Substitutions in a minibinder against a HicB family antitoxin

The target is a bacterial HicB family antitoxin from a type II toxin-antitoxin system.

Target sequence: MIEYKGYMGVFEFDPERETFHGTVVNTNDVISFYGSSIKELRQEMRKSVEEYLAFCQEQGRSPEKPFSGKLILRTNPDLHRRVALEAARHRLSMNAYLQEVLEKAVAGG

Starting binder sequence: MSEEKEEKVLKTIKELREIAEKLFKEGRISQSFYIEAKFGLRYVESKGGKTPGQLSILEYFKEKIMKAKNQ

This is the structural model for those sequences.
Amino acid sequence: MIEYKGYMGVFEFDPERETFHGTVVNTNDVISFYGSSIKELRQEMRKSVEEYLAFCQEQGRSPEKPFSGKLILRTNPDLHRRVALEAARHRLSMNAYLQEVLEKAVAGG
Amino acid sequence: MSEEKEEKVLKTIKELREIAEKLFKEGRISQSFYIEAKFGLRYVESKGGKTPGQLSILEYFKEKIMKAKNQ
């Protein structure tokens, strides 16, 4: 996975074309790039993202952001209550507590 | 020989860009496809269409653009 300006790119090798093909994740518009090496893929991703941003400005539209930092957690009332109580026990808001738990969970892997 | 083929590829790309832009402005292709085509054609242009893989990318976009034009 490669990153530029908050956009995250994933890629696969296409053996028939002998070329890597990459796309930015979590955008409705297809921001794609091609390359024959990882170094080239990074350069091409940068070019595609910059061209996408310029296109959005030209059209008078706000560009999509792949990761805003906002999450929606749909859960059940019992878990909601237990998280609220645990956050309070740690003297944290629910948001701060969940962020701490999530950071710890993703740091292991 | 390679330079002559590269010039033909670059001419084709220029024509496809003009067609794609017109189709997009007319609402006949989606913004997503138009943007995707811009990235693919730029890549092939930068490489000169020198490999079968690059030409395959070009043919993919040419087919889609020309199909949209004929509809």
């Amino acid at each position: 996975m490669i990153e530029y300006k908050g956009y995250m790119g994933v890629f696969e090798f296409d053996p028939e074309r002998e070329t890597f093909h990459g796309t930015v994740v979590n955008t409705n518009d297809v921001i794609s790039f091609y390359g024959s090496s990882i170094k080239e893929l990074r350069q091409e991703m940068r070019k595609s993202v910059e061209e996408y941003l310029a296109f959005c400005q030209e059209q008078g539209r706000s560009p999509e952001k792949p990761f805003s930092g906002k999450l929606i957690l749909r859960t059940n009332p019992d878990l909601h209550r237990r998280v609220a109580l645990e956050a309070a026990r740690h003297r944290l808001s629910m948001n701060a507590y969940l962020q701490e738990v999530l950071e710890k969970a993703v740091a292991g892997g | 020989m390679s330079e002559e083929k590269e010039e033909k590829v670059l001419k084709t790309i220029k024509e496809l860009r003009e067609i794609a832009e017109k189709l997009f402005k007319e609402g006949r292709i989606s913004q997503s496809f138009y943007i995707e085509a811009k990235f693919g054609l730029r890549y092939v242009e930068s490489k000169g269409g020198k490999t079968p893989g690059q030409l395959s990318i070009l043919e993919y976009f040419k087919e889609k653009i020309m199909k949209a034009k004929n509809q």

Every structure described here, and every gain, loss or lack of change in binding, is a computational estimate rather than a measurement.

The first mutant carries Y43T, in the binder's second helix, where the tyrosine rests against target Y34, G35 and E44. Applied to the starting design, our initial incumbent, the substitution is predicted to strongly disfavor binding. The mutant cannot be placed reliably on the target, probably because threonine is too short to cover the same surface.

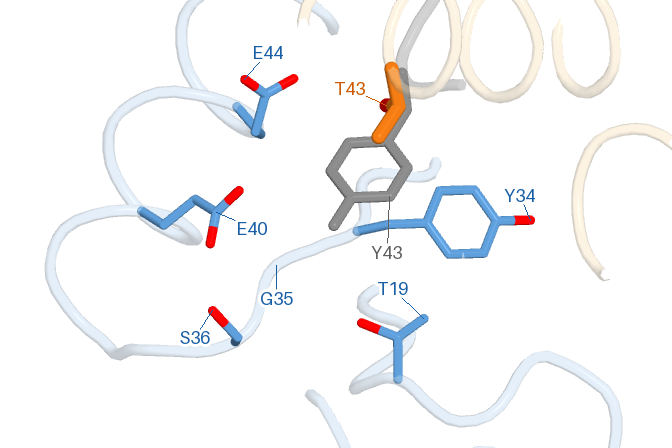
Y43T near target Y34, G35 and E44, with the old side chain gray, the new one orange and target residues blue. The close-ups each come from a single predicted structure, whose polar contacts are dashed; some don't hold up in repeat predictions, and the text doesn't count them.

R42S changes the neighboring arginine, which forms salt bridges with target E44 and E51, hydrogen-bonds to S48 and lies against K47. The prediction marks it as sharply affinity-reducing. Serine only grazes E51, and presumably lacks both the reach and the positive charge to engage these glutamates.

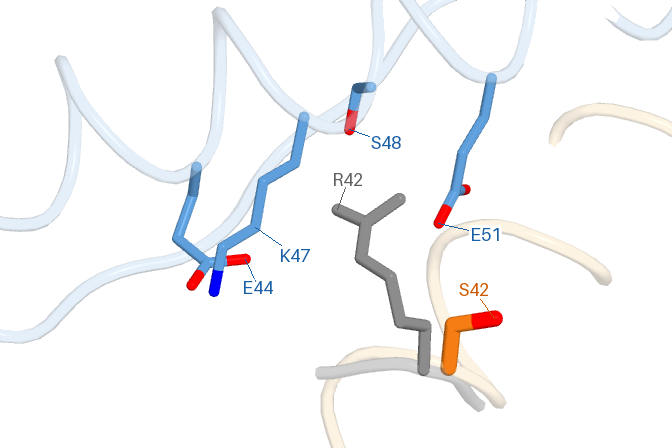
R42S with target E44, K47, S48 and E51.

R42H puts histidine in place of the same salt-bridging arginine. Relative to the incumbent, predicted binding deteriorates greatly, and no dependable bound arrangement emerges. Histidine is shorter and mostly uncharged at neutral pH, so it likely shares serine's limitations.

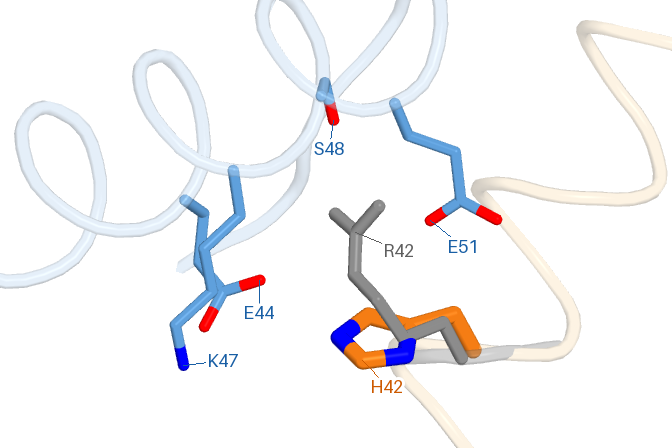
R42H beside target E44, K47, S48 and E51.

The next mutant combines F24S in the binder's first helix with Y34M in its second, replacing aromatic rings that both lean on target F55. In this binder, the pair boosts predicted binding, and the mutant becomes the incumbent. M34 still meets F55, while S24 makes no lasting contact. Binder K38 now reaches F55, binder Q31 trades a hydrogen bond to target D29 for one to Q59, and binder S32 loses its bond to the backbone of target V30. Less bulk around F55 may let the helix settle differently, but neither substitution can be credited alone.

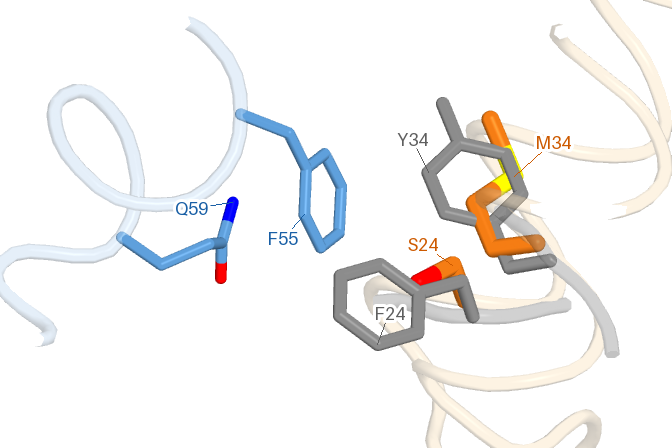
Binder substitutions F24S and Y34M with target F55 and Q59.

Y43F and S56E come together. The first removes the hydroxyl from the ring lying on target Y34, G35 and E44; the second replaces a third-helix serine that touches and hydrogen-bonds to target R17. Introduce both and you get a steep decline in predicted binding, with no trustworthy model of the complex. The hydroxyl may matter, or glutamate may fit poorly despite a charge that complements R17; this mutant cannot separate the two.

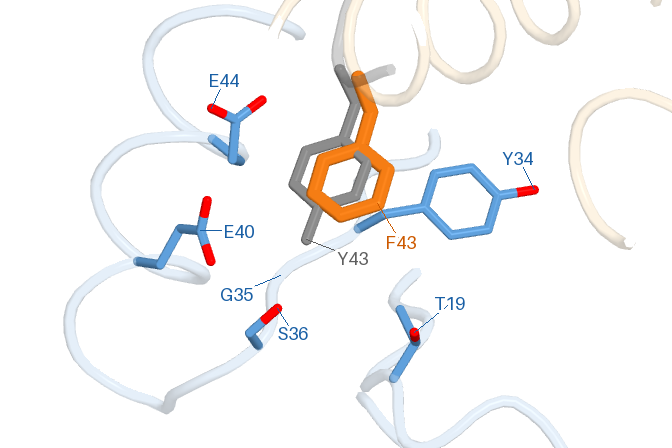
Y43F near target Y34, G35, E40 and E44.

F61I alters a third-helix residue that only brushes target Y34. With it in place, the binder is predicted to fall far short of the incumbent. I61 has no stable contact with the target, and binder E36 loses its contact with target V30. These small changes hardly explain the drop; perhaps the ring helps hold the binder's own helices in position.

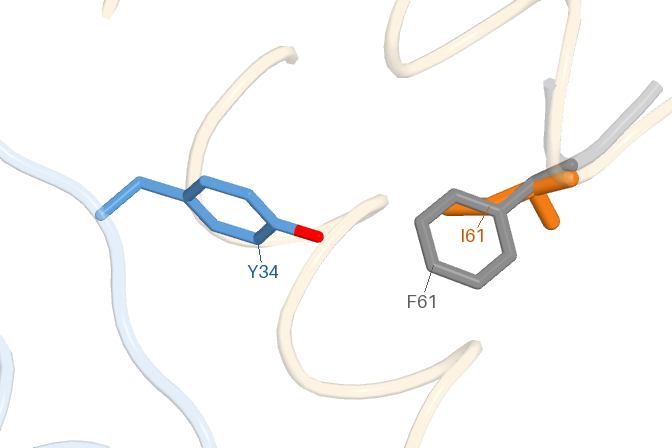
F61I beside target Y34.

Y43H offers a smaller, more polar ring to the patch of target Y34, G35 and E44 that tyrosine covers. Applied to the incumbent, it heavily disfavors modelled binding. The binder's placement becomes uncertain, suggesting that an aromatic ring alone is not enough here.

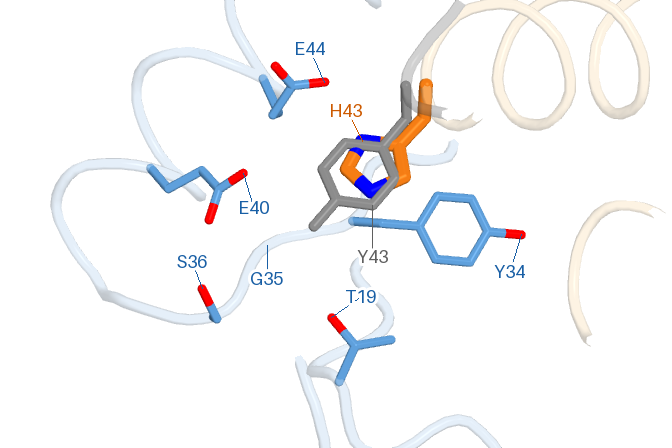
Y43H with target Y34, G35 and E44.

S24L revisits the binder's first helix, where serine has no consistent partner on the target. The substitution is computed to be affinity-enhancing and joins M34 in the incumbent. Leucine packs against target F55, and the gain probably comes from burying more of that hydrophobic ring. A pair of substitutions that helps overall can still leave room for improvement at one of its positions.

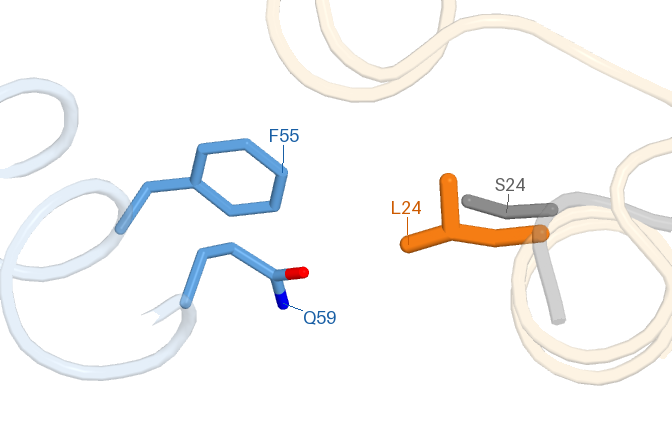
S24L near target F55 and Q59.

F61M puts a flexible hydrophobic chain in place of the binder ring that skims target Y34. Against the incumbent, expected binding deteriorates severely. Methionine keeps the glancing contact, and binder F39 even gains one with target Y52, so the contacts do not account for the loss. As with isoleucine, a structural role for the phenylalanine is plausible.

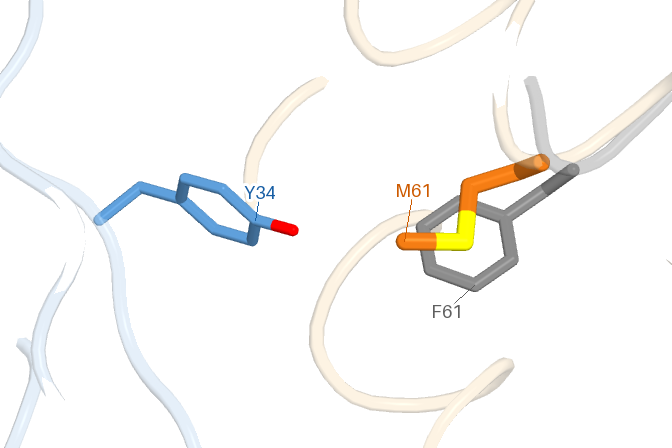
F61M next to target Y34.

L24V and I57V shorten two binder side chains: L24 sits on target F55, and I57, in the third helix, on target R17 and Y34. In this binder, they greatly reduce predicted binding. V57 keeps its partners, but V24 no longer holds F55, and binder Q31 loses touch with F55 and Q59. New contacts do not compensate: binder I35 meets target V30, while binder E36 and Y43 hydrogen-bond to target S32 and E40, respectively. Looser packing around F55 is a likely cause, though I57V may contribute.

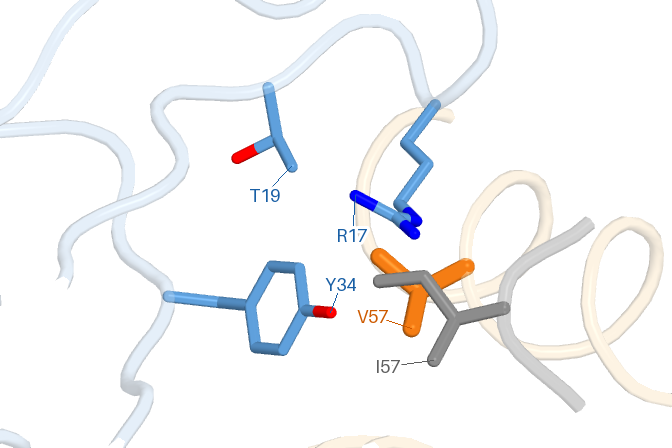
I57V with target R17, T19 and Y34.

F39N places a small amide midway along the binder's second helix, where phenylalanine presses on target I31, S32, S48 and E51. Introduce it and predicted binding improves, so N39 is carried forward. Asparagine hydrogen-bonds to the target backbone at S32 and S48, stays packed against S48, and bonds to E51 through both its side chain and its backbone. Binder S32 regains its bond to the backbone of target V30, and binder I35 and K38 settle against target D29 and E51, respectively. This site seems to offer polar partners that a phenyl ring could cover but not satisfy.

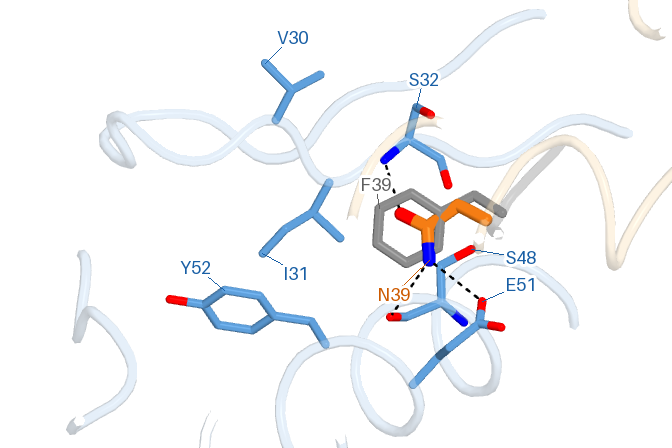
F39N among target I31, S32, S48 and E51.

Y43M exchanges the binder ring on target Y34, G35 and E44 for an unbranched chain. With methionine in place, the binder is expected to underperform the incumbent. M43 retains only the contact with Y34, probably because a slender chain cannot cover what a broad ring does.

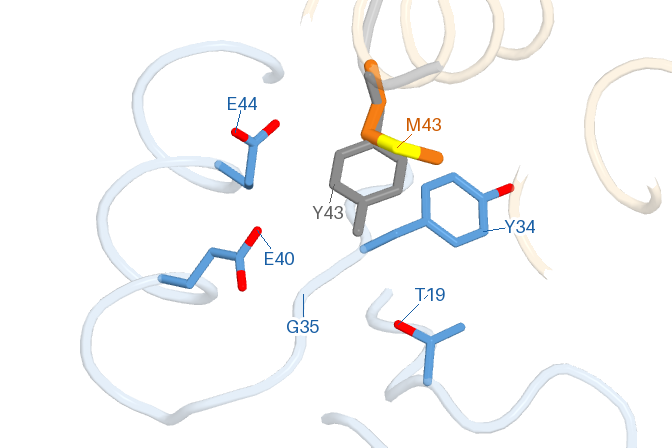
Y43M beside target Y34, G35 and E44.

N39E lengthens and charges the binder residue that hydrogen-bonds to target S32, S48 and E51. Applied to the incumbent, it strongly disfavors computed binding. Glutamate touches target I31, S32 and S48 but keeps only the hydrogen bond to the S32 backbone. Binder S32 and I35 also let go of target V30 and D29. A negative charge is likely unwelcome so near target E51.

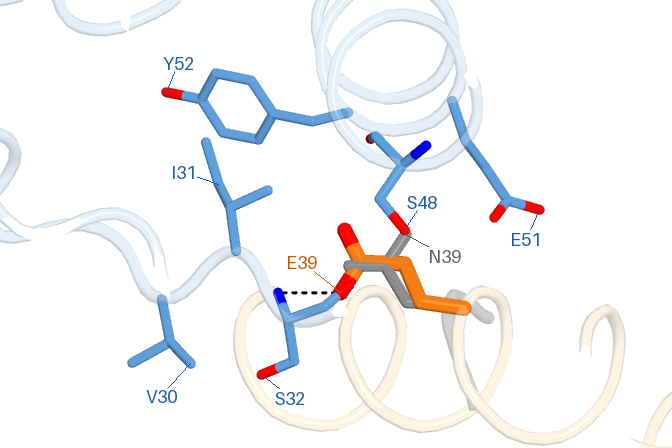
N39E with target I31, S32, S48 and E51.

Y43L sets a branched hydrocarbon where the binder's tyrosine meets target Y34, G35 and E44. The prediction is a large reduction in affinity. No convincing bound structure results, which suggests that hydrophobicity cannot stand in for tyrosine's particular shape and chemistry.

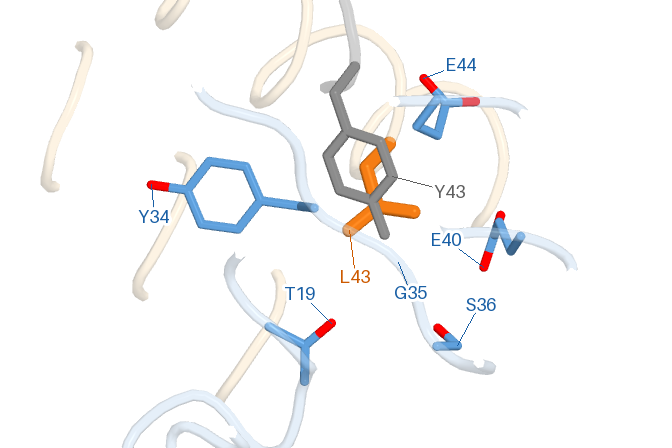
Y43L near target Y34, G35 and E44.

I35V trims a carbon from a second-helix residue nestled against target D29, Y52 and F55. Predicted binding stays about the same, and the incumbent keeps its isoleucine. Valine still contacts Y52 and F55 but misses D29, and binder Q31 stops packing against target Q59. The retained aromatic contacts appear to be the ones that count.

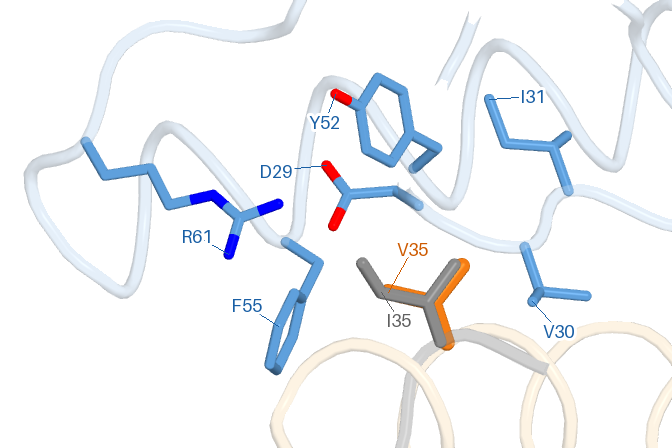
I35V with target D29, Y52 and F55.

N39D replaces the binder amide bonded to target S32, S48 and E51 with an acid of nearly the same shape. In this binder, it sharply reduces modelled binding. Aspartate still hydrogen-bonds to target S48 and the S32 backbone, but its charge now sits close to E51, with no bond between them. Binder R42 is no longer near the like-charged target K47, yet that brings no rescue. Since both acids fare badly, repulsion from E51 is the likeliest explanation.

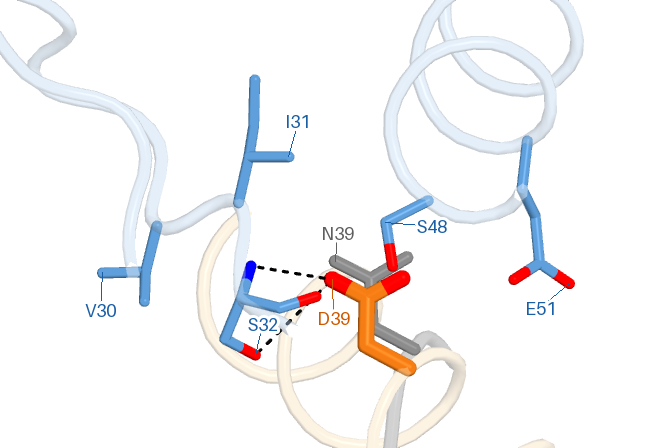
N39D beside target S32, S48 and E51.

The best design overall is the incumbent carrying F24L, Y34M and F39N relative to the start. It is predicted to bind far better than the starting design, and its interface is modelled with confidence.

Final binder sequence: MSEEKEEKVLKTIKELREIAEKLLKEGRISQSFMIEAKNGLRYVESKGGKTPGQLSILEYFKEKIMKAKNQ

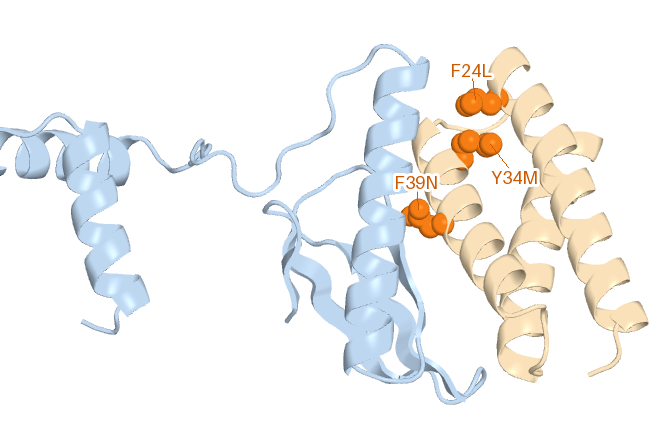
The final complex, with the target pale blue, the binder pale orange and binder side chains L24, M34 and N39 as orange spheres.

The predictions favor a binder whose second helix carries most of the interface. Position 42 wants arginine's long, positive side chain to reach target E44 and E51, and position 43 wants tyrosine over target Y34 and G35. Position 39 does best with a small neutral amide that hydrogen-bonds to target S32, S48 and E51. Around target F55, the favored arrangement is hydrophobic: leucine at binder position 24, alongside methionine at 34 and either isoleucine or valine at 35. The predictions argue against an acid at 39, short uncharged residues at 42, and replacing binder Y43 or F61, even though F61 scarcely reaches the target.